# Tuning an antibody Fv against a cytoplasmic protein from Bacillota

## The starting design and how it sits

The starting design is an antibody Fv, a pair of heavy-chain and light-chain variable domains, modelled against a cytoplasmic protein from Bacillota, or possibly one domain of it. All structures and binding outcomes here are computational estimates, and none has been measured.

Target sequence: MMEYIKAHKYSSNHRNQLLRDKKCGCFYCLKIFSPKEIVDWVEDIGGTGICPYCGTDSIISESSGYQITKEFLIEMKNYWFNKNNNE

Starting design: VH: QVQLVQSGAEVKKPGSSVKVSCKASGGTSNIRYFSWVRQAPGQGLEWMGWINTYVDYANYAQKFQGRVIITADESSNTAYMELNSLKSEDTAVYYCAKGILIYSDGITSSPRFAFDIWGQGTMVTVSS VL: DIVLTQTPLSLPVSLGDQASISCRSSQSLVSYRGYSSLHWYLQKPGQSPKLLIYKISKRASGVPDRFSGSGSGTDFTLKISRVEAEDLGVYFCSQELQGSPVTFGAGTKLELK

Predicted starting complex, target first:
Amino acid sequence: MMEYIKAHKYSSNHRNQLLRDKKCGCFYCLKIFSPKEIVDWVEDIGGTGICPYCGTDSIISESSGYQITKEFLIEMKNYWFNKNNNE
Amino acid sequence: QVQLVQSGAEVKKPGSSVKVSCKASGGTSNIRYFSWVRQAPGQGLEWMGWINTYVDYANYAQKFQGRVIITADESSNTAYMELNSLKSEDTAVYYCAKGILIYSDGITSSPRFAFDIWGQGTMVTVSS
Amino acid sequence: DIVLTQTPLSLPVSLGDQASISCRSSQSLVSYRGYSSLHWYLQKPGQSPKLLIYKISKRASGVPDRFSGSGSGTDFTLKISRVEAEDLGVYFCSQELQGSPVTFGAGTKLELK
């Protein structure tokens, strides 16, 4: 339960991690894909990837130390996008 | 500088389909995001969906899911919107538009739907 | 869908007047990351909308500094410090909150008295 809250800090300022990783996921649209598909970045200090499928800045990669599974992404979605509307 | 030029006006019968094109020209690079917005006579603006042309993937407003198909041809820098099963309520001007991509100020949210360039609009009339 | 309510619907002015247009959202436009975005357009008859202000207060390219935007949460304002003839037309606000479809206000017609 707490893990999908803690994971959020690994969804920004992560360009260097994403460029090295082979697998990432979007916790808004739930797609799992290669970081090589990321073409848009927020130019913050560390670079934040924008999901190429839904356009949300909600990407987490394997360098976060969390498993990039649909189940984990659903937990993140429910907390970060649904907490005010569904709870 | 960049221009979005749309295909011409169309008159359609109920139950048919329409496909509107939107060609980008005058820029140095391909447009990555295209959105489609319509405006019925005397009414407001209604967003229909968008496509990311790099991954060739479209997202649709729920109202249009199942009836609209948004596609792109990257080689010709052209987007298309096809609306099926037309009804009289679909009579509108259909616009393509592109949003601003701003990455220089440290804000984590891009204003992809702040539309800085619009096509001229395509009138689609659905008459019984 | 998020409803944007604009007031007034019609705003008669004399050239040189200050004008103020309100846009109120049916819910907070603060994103899950704590940022807010609201945009303003001007549409003249027979023309496509033109972007004036994006992300509440940022002027689009070529937009004169007599246009300013402000607001937070649910309440947003567009101000024109000295109305010129080229400013006449219909003003729309719009929002792009994540998880919601893009929506537009119904418009405010800025017109001469």
């Amino acid at each position: 339960m707490m893990e999908y809250i803690k994971a959020h800090k690994y969804s920004s300022n992560h360009r260097n991690q994403l460029l090295r990783d082979k697998k990432c996921g979007c916790f808004y649209c739930l797609k799992i894909f290669s970081p090589k598909e990321i073409v848009d970045w927020v130019e913050d200090i560390g670079g934040t990837g924008i999901c190429p499928y839904c356009g949300t800045d909600s990407i987490i990669s394997e360098s976060s130390g969390y498993q990039i599974t649909k189940e984990f992404l659903i937990e993140m979605k429910n907390y970060w996008f649904n907490k005010n509307n569904n709870e | 500088q960049v221009q979005l030029v749309q295909s011409g006006a169309e008159v359609k019968k109920p139950g048919s389909s329409v496909k509107v094109s939107c060609k980008a020209s005058g820029g140095t690079s391909n447009i990555r995001y295209f959105s489609w917005v319509r405006q019925a006579p005397g009414q407001g603006l209604e967003w229909m969906g968008w496509i990311n042309t790099y991954v060739d993937y479209a997202n649709y407003a729920q109202k249009f899911q199942g009836r609209v198909i948004i596609t792109a041809d990257e080689s010709s820098n052209t987007a298309y919107m096809e609306l099926n099963s037309l009804k009289s309520e679909d009579t509108a001007v259909y616009y393509c538009a592109k949003g601003i991509l701003i990455y220089s100020d440290g804000i984590t949210s891009s204003p992809r739907f702040a539309f800085d360039i619009w096509g001229q609009g395509t009138m689609v009339t659905v008459s019984s | 869908d998020i409803v944007l309510t604009q007031t007034p619907l019609s705003l008669p002015v004399s050239l040189g007047d200050q004008a103020s247009i309100s846009c109120r959202s049916s819910q907070s436009l603060v994103s899950y990351r704590g940022y807010s975005s609201l945009h303003w357009y001007l549409q003249k008859p027979g023309q496509s909308p033109k972007l004036l202000i994006y992300k509440i207060s940022k002027r689009a390219s070529g937009v004169p500094d007599r246009f300013s935007g402000s607001g937070s949460g649910t309440d947003f304002t567009l101000k024109i410090s000295r109305v010129e003839a080229e400013d006449l037309g219909v003003y729309f606000c719009s929002q792009e909150l994540q998880g919601s479809p893009v929506t537009f206000g119904a418009g405010t017609k800025l017109e001469l008295k």

Residues are numbered sequentially along each chain, without an antibody numbering scheme.

The Fv sits mostly on target loops. Heavy-chain R32 and Y33 engage target D40, while heavy-chain CDR-H2 lies along target P52 to G55. Light-chain CDR-L1 meets target S11, D57 and a group of aromatic side chains, and CDR-L3 reaches target Y28, T56 and F81.

Each mutant is built on and compared with the working design, meaning the best so far, which at first is the starting design.

## Light-chain R33Y and G99P

Q: Could you help me understand how light-chain R33Y with G99P affects recognition of the target?

A: Predicted recognition suffers badly. Light-chain R33 in CDR-L1 forms a salt bridge with target D57 and hydrogen bonds to the S11 side chain and the backbones of S11 and D57. Light-chain G99 in CDR-L3 hydrogen-bonds through its backbone to target Y28. The mutant has no reliable pose, so its contacts are unknown. Tyrosine lacks the charge, and proline stiffens the backbone and has no amide hydrogen, so either could be responsible. Neither change is kept.

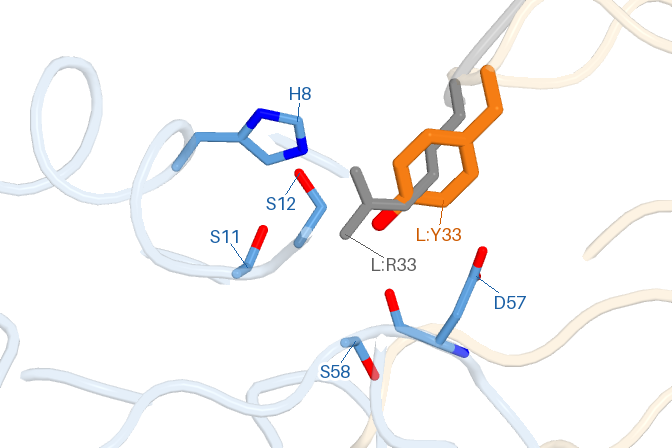
Light-chain R33Y near target H8, S11 and D57, overlaid on the earlier pose, with the old side chain gray, the new one orange and target residues blue. These views use one predicted model apiece and draw its polar contacts as dashes; the discussion ignores those that don't recur across predictions.

## Light-chain R33K

Q: Would light-chain R33K make the binder better?

A: Probably not; predicted binding looks far worse, and the Fv cannot be placed with confidence. Lysine keeps the positive charge that suits target D57, so charge alone seems insufficient. Arginine's flat guanidinium group donates hydrogen bonds in several directions, which probably lets it hold target S11 and D57 together. The arginine stays.

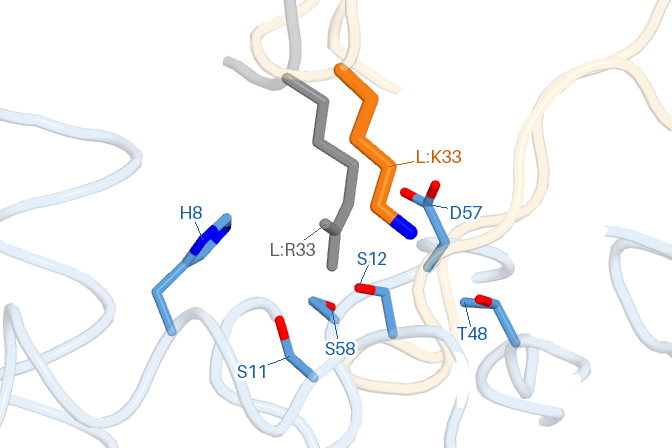
Light-chain R33K overlaid on the earlier pose, near target S11, S12 and D57.

## Light-chain Y32W

Q: In short, what is the expected effect of light-chain Y32W on binding?

A: It is expected to diminish binding. Light-chain Y32 in CDR-L1 nestles against target H8, F27 and F81 and hydrogen-bonds to the backbone of target D57. Tryptophan is still aromatic, but it is larger and has no hydroxyl, so it may be unable to combine that packing with that bond. No dependable pose emerges, and the change is dropped.

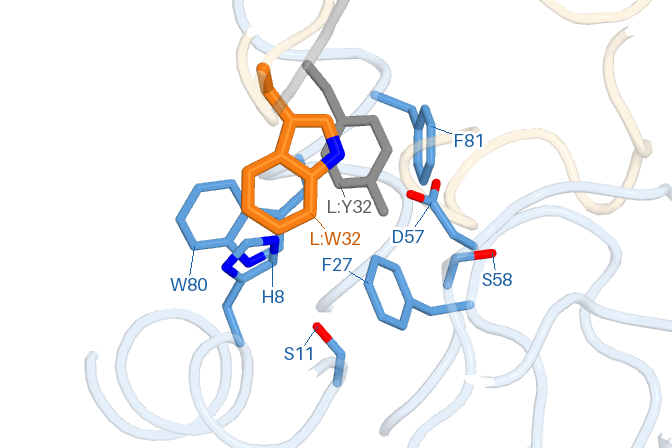
Light-chain Y32W overlaid on the earlier pose, among target H8, F27, D57 and F81.

## Heavy-chain N52L and light-chain Y32K

Q: How do heavy-chain N52L and light-chain Y32K alter the way the binder recognises the target?

A: Modelled recognition worsens sharply, leaving the pose uncertain. Heavy-chain N52 in CDR-H2 hydrogen-bonds to the backbone of target P52, which a leucine side chain cannot do. Lysine at light-chain 32 substitutes a flexible, charged chain for the ring beside target F27 and F81. Both losses are plausible causes, and both changes are discarded.

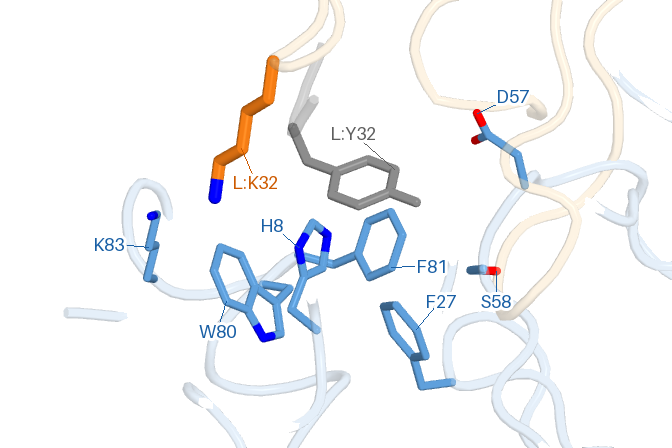
Light-chain Y32K overlaid on the earlier pose, near target H8, F27 and F81.

## Heavy-chain Y57K

Q: I wonder what heavy-chain Y57K does to recognition of the target?

A: Predicted recognition suffers. Heavy-chain Y57 in CDR-H2 rests against target Y53 and against K31, a strand residue. The mutant's contacts cannot be established, but lysine presumably offers a poorer packing surface than the ring, and its charge may also repel target K31. The working design keeps tyrosine.

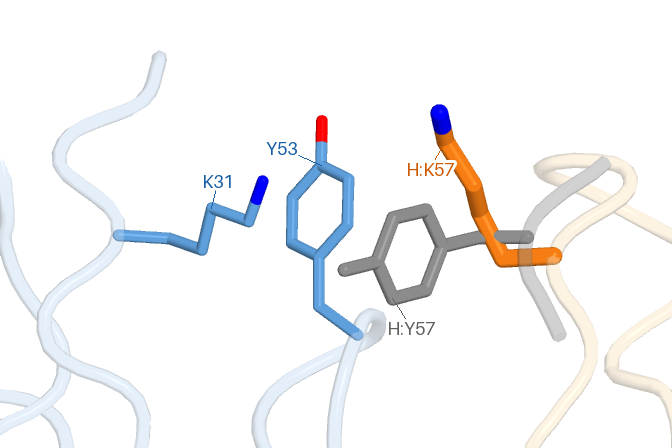
Heavy-chain Y57K beside target K31 and Y53.

## Heavy-chain V55W

Q: Would heavy-chain V55W improve the binder?

A: Probably not; it looks much worse in the prediction. Heavy-chain V55 in CDR-H2 is a compact hydrophobic contact for target P52 and Y53. Tryptophan gives no trustworthy pose, perhaps because this spot fits valine closely and cannot take a different shape. The change is set aside.

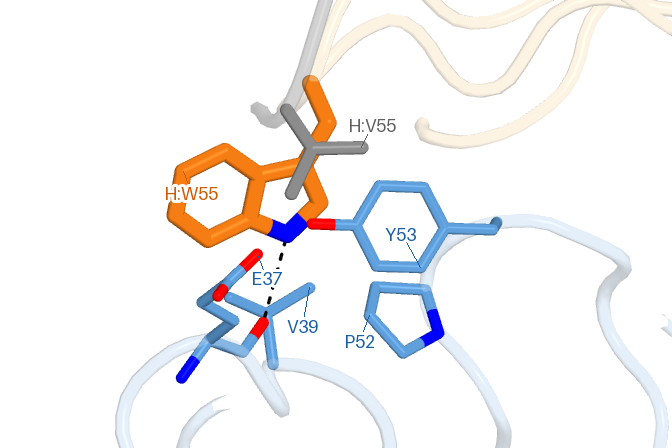
Heavy-chain V55W near target V39, P52 and Y53.

## Heavy-chain Y57L

Q: For my report, what effect should heavy-chain Y57L have on binding?

A: It is expected to weaken binding, and the pose again goes unresolved. Leucine brings no charge near target K31, so repulsion cannot be the whole story at this position. Tyrosine's particular shape seems to suit target K31 and Y53 better than a branched aliphatic group does. Leucine is not adopted.

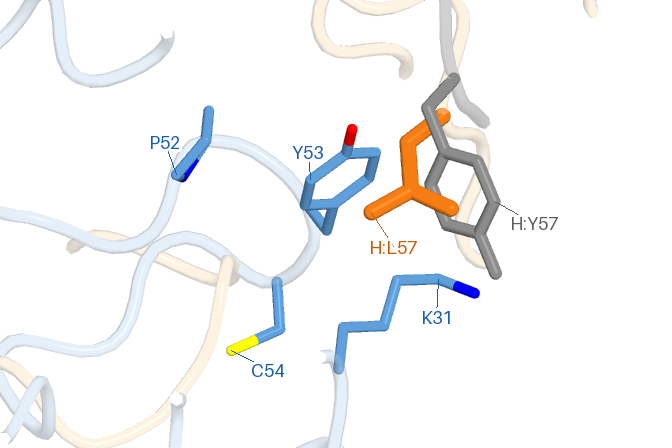
Heavy-chain Y57L overlaid on the earlier pose, near target K31 and Y53.

## Heavy-chain V55I and Y57M

Q: How do heavy-chain V55I and Y57M affect recognition?

A: Recognition is predicted to worsen. Isoleucine slightly enlarges the valine that touches target P52 and Y53, while methionine replaces the ring against target K31 and Y53. With no firm pose to inspect, the two effects cannot be separated, although the result fits the earlier losses at heavy-chain 57. The working design is unchanged.

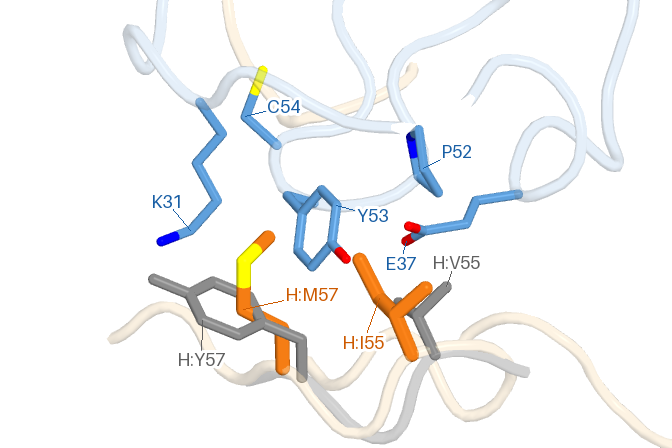
Heavy-chain V55I and Y57M overlaid on the earlier pose, near target K31, P52 and Y53.

## Heavy-chain I107E and light-chain R33H

Q: Could you explain the effect of heavy-chain I107E with light-chain R33H on recognition?

A: Modelled recognition suffers, and the Fv's placement is unclear. Heavy-chain I107 in CDR-H3 only grazes target V42, and glutamate puts a charge there. Histidine is shorter than light-chain R33 and mostly neutral, so it is unlikely to reproduce the bonds to target S11 and D57. That is a plausible cause, though the glutamate may contribute. Neither change goes forward.

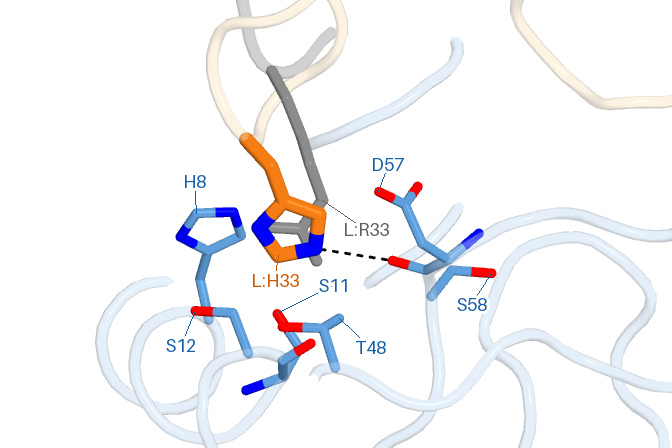
Light-chain R33H near target S11, S12 and D57.

## Heavy-chain N52M and Y57W

Q: Would heavy-chain N52M with Y57W make a better binder?

A: Probably not; the computed outcome is far worse, with no convincing pose. Methionine lacks the amide with which heavy-chain N52 bonds to the target P52 backbone. Tryptophan keeps an aromatic surface for target K31 and Y53 but alters its size and shape. Either could disturb CDR-H2, and both are dropped.

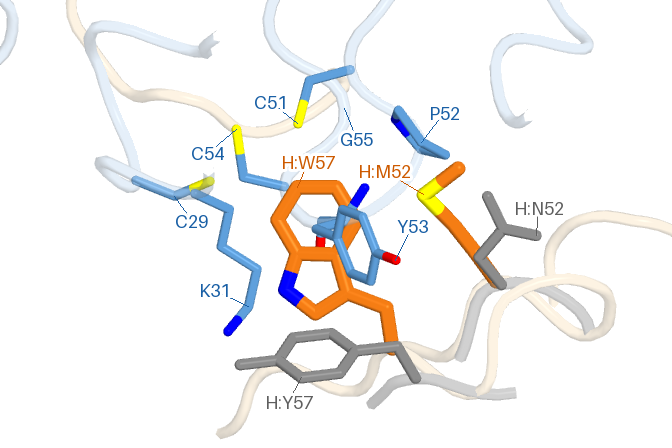
Heavy-chain N52M and Y57W overlaid on the earlier pose, near target K31, P52 and Y53.

## Heavy-chain I107L and S109R

Q: Briefly, what are heavy-chain I107L and S109R expected to do to binding?

A: They are expected to diminish it greatly. Both CDR-H3 residues make only marginal contact, I107 with target V42 and S109 with target V42 and D57. The mutant cannot be reliably positioned, and such faint contacts do not explain so large a loss. The bulky arginine or an altered loop shape might be responsible. The pair is rejected.

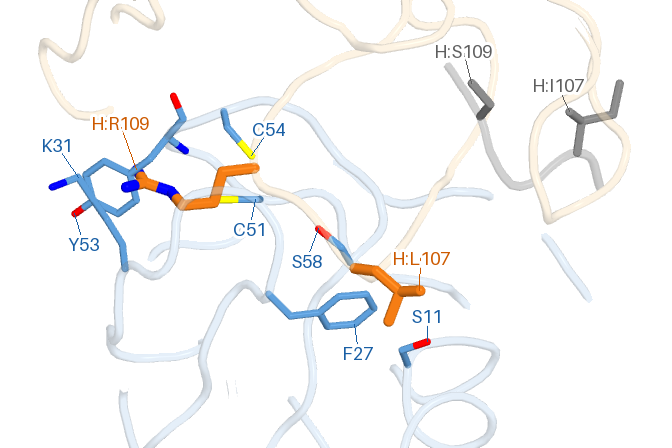
Heavy-chain I107L and S109R overlaid on the earlier pose, with target F27, Y53 and C54 among the residues drawn.

## Heavy-chain G99M

Q: How does heavy-chain G99M alter recognition of the target?

A: Predicted recognition improves. Neither glycine nor methionine at this CDR-H3 position touches the target consistently, so contacts do not account for the gain. Methionine restricts the backbone more than glycine and may fill space within the Fv, possibly steadying the loop. This mutant becomes the working design.

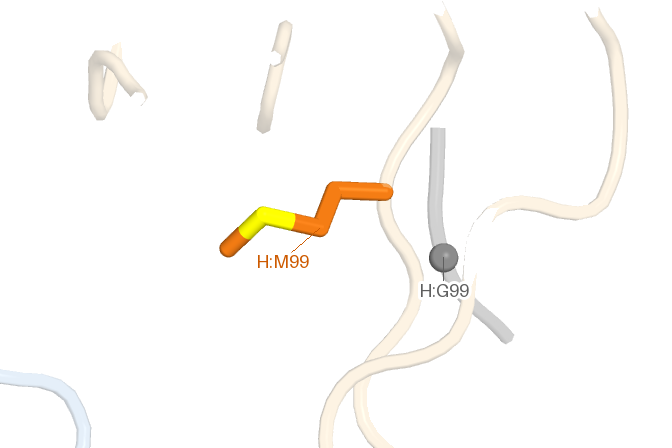
Heavy-chain G99M, with no target residue close enough to be drawn.

## Heavy-chain S110Y and P111H

Q: Can you help me see what heavy-chain S110Y with P111H does to recognition?

A: It looks essentially the same in the prediction. In CDR-H3, tyrosine at 110 just brushes target D57, as serine does. Heavy-chain P111 lies against target I50, T56 and D57, whereas histidine retains only I50. The lost contacts may matter little, or the changes may offset each other. With no gain, neither is kept.

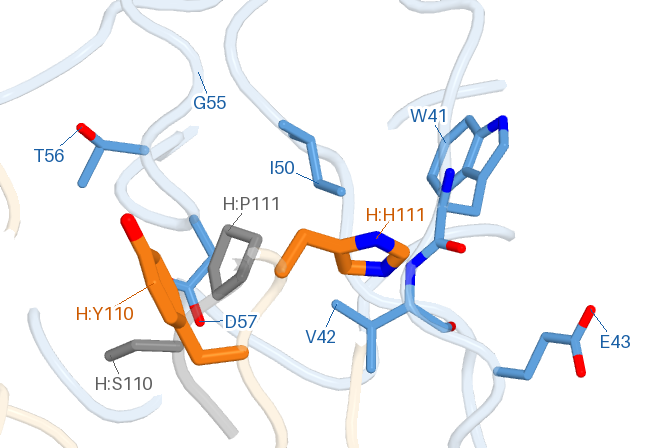
Heavy-chain S110Y and P111H near target I50, T56 and D57.

## Light-chain S31N and E96R

Q: Would light-chain S31N with E96R make the binder better?

A: Probably, yes, and by a large predicted margin. Light-chain 31 in CDR-L1 has no lasting target contact before or after. Light-chain E96 in CDR-L3 has none either, but arginine there hydrogen-bonds to the backbone of target C54. Light-chain G99 also gains a backbone hydrogen bond to target T56. Arginine can donate to backbone carbonyls as glutamate cannot, making it the likelier contributor, though no mutant isolates it. Both changes join the working design.

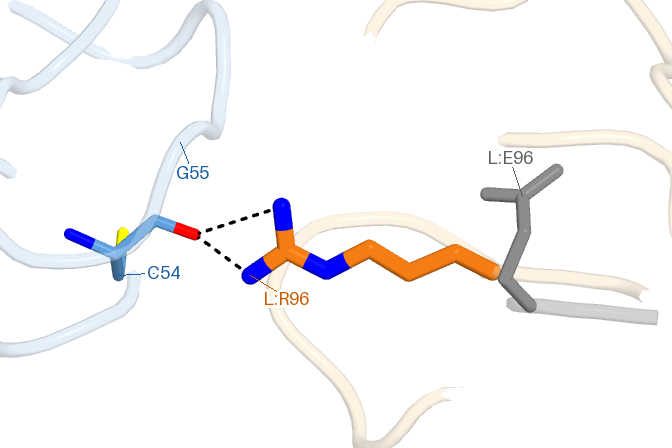
Light-chain E96R beside target C54 and G55.

## Light-chain P101H and V102I

Q: What is the short answer on the expected effect of light-chain P101H and V102I?

A: They are expected to enhance binding. Neither CDR-L3 position holds a steady target contact in either form, but contacts shift elsewhere. Light-chain R96 moves its hydrogen bond from the backbone of target C54 to that of G55, and light-chain S100 settles against target C54. Meanwhile heavy-chain Y103 leaves target V42, and light-chain Y32 leaves target H8. The pair may act indirectly by reseating the loop, and both are carried forward.

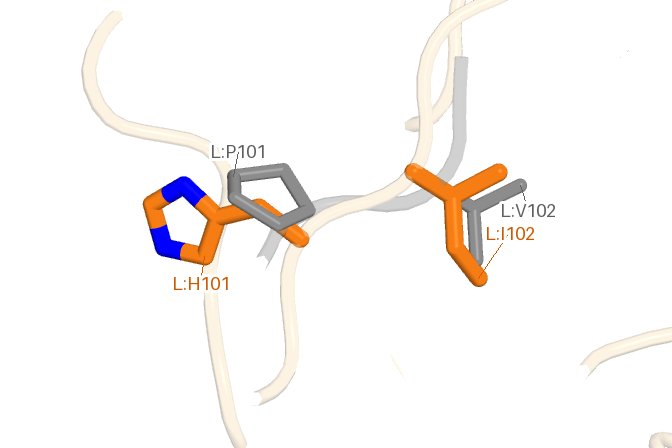
Light-chain P101H and V102I, with no target residue near enough to be drawn.

## Heavy-chain F113S and light-chain S100R

Q: How do heavy-chain F113S and light-chain S100R change recognition?

A: Computed recognition worsens greatly. Heavy-chain F113 in CDR-H3 covers target G55, a contact that serine loses. Arginine at light-chain 100 only skims target C54, where serine sits snugly. Light-chain R96 regains its bond to the target C54 backbone, but light-chain Q98 comes away from target Y28. Looser packing around this target loop may explain the loss, though neither change can be singled out. Both are discarded.

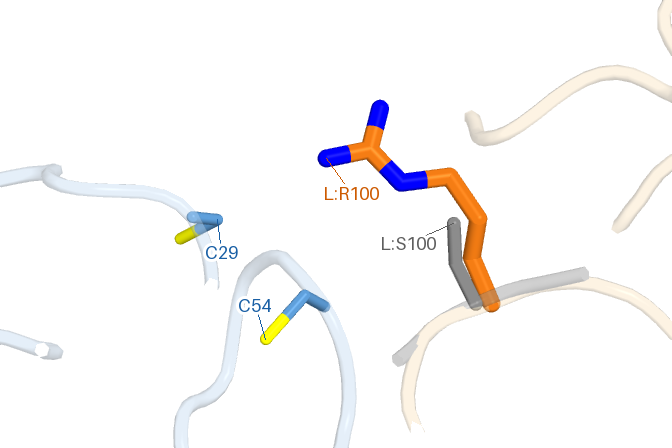
Light-chain S100R near target C29 and C54.

## The final design

The best design overall carries heavy-chain G99M and light-chain S31N, E96R, P101H and V102I. It is predicted to bind far better than the start, with a confidently modelled interface.

Final design: VH: QVQLVQSGAEVKKPGSSVKVSCKASGGTSNIRYFSWVRQAPGQGLEWMGWINTYVDYANYAQKFQGRVIITADESSNTAYMELNSLKSEDTAVYYCAKMILIYSDGITSSPRFAFDIWGQGTMVTVSS VL: DIVLTQTPLSLPVSLGDQASISCRSSQSLVNYRGYSSLHWYLQKPGQSPKLLIYKISKRASGVPDRFSGSGSGTDFTLKISRVEAEDLGVYFCSQRLQGSHITFGAGTKLELK

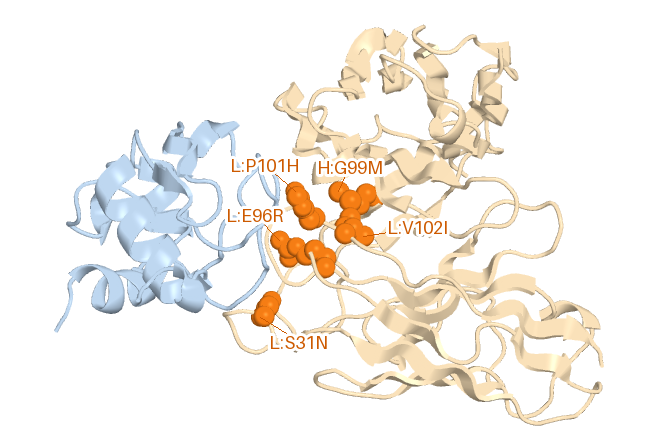
The whole final complex, with the target pale blue, the binder pale orange and the side chains that differ from the start as orange spheres.

## What this target wants from a binder

The predictions favor a binder that pairs hydrogen bonds with close packing along the target loop from P52 to D57. On the light chain, that means arginine at 33 for target S11 and D57, and tyrosine at 32 for target F27, F81 and the D57 backbone. The best design adds light-chain R96, bonding to target G55 and T56, and keeps a small serine at light-chain 100 against target C54.

On the heavy chain, the predictions favor asparagine at 52 for the target P52 backbone, compact valine at 55 for target P52 and Y53, tyrosine at 57 for target K31 and Y53, and phenylalanine at 113 over target G55. The evidence for heavy-chain 52 and 113 and light-chain 96 and 100 comes only from paired changes. Heavy-chain R32 and Y33 hold target D40 in both the starting and final models, but no mutant tests them.

The predictions argue against replacing the established CDR-L1 and CDR-H2 contacts, even with similar chemistry such as lysine for arginine or tryptophan for tyrosine. They favor instead exploring loop positions with no steady target contact, where a change may add a hydrogen bond or help position the residues that already bind.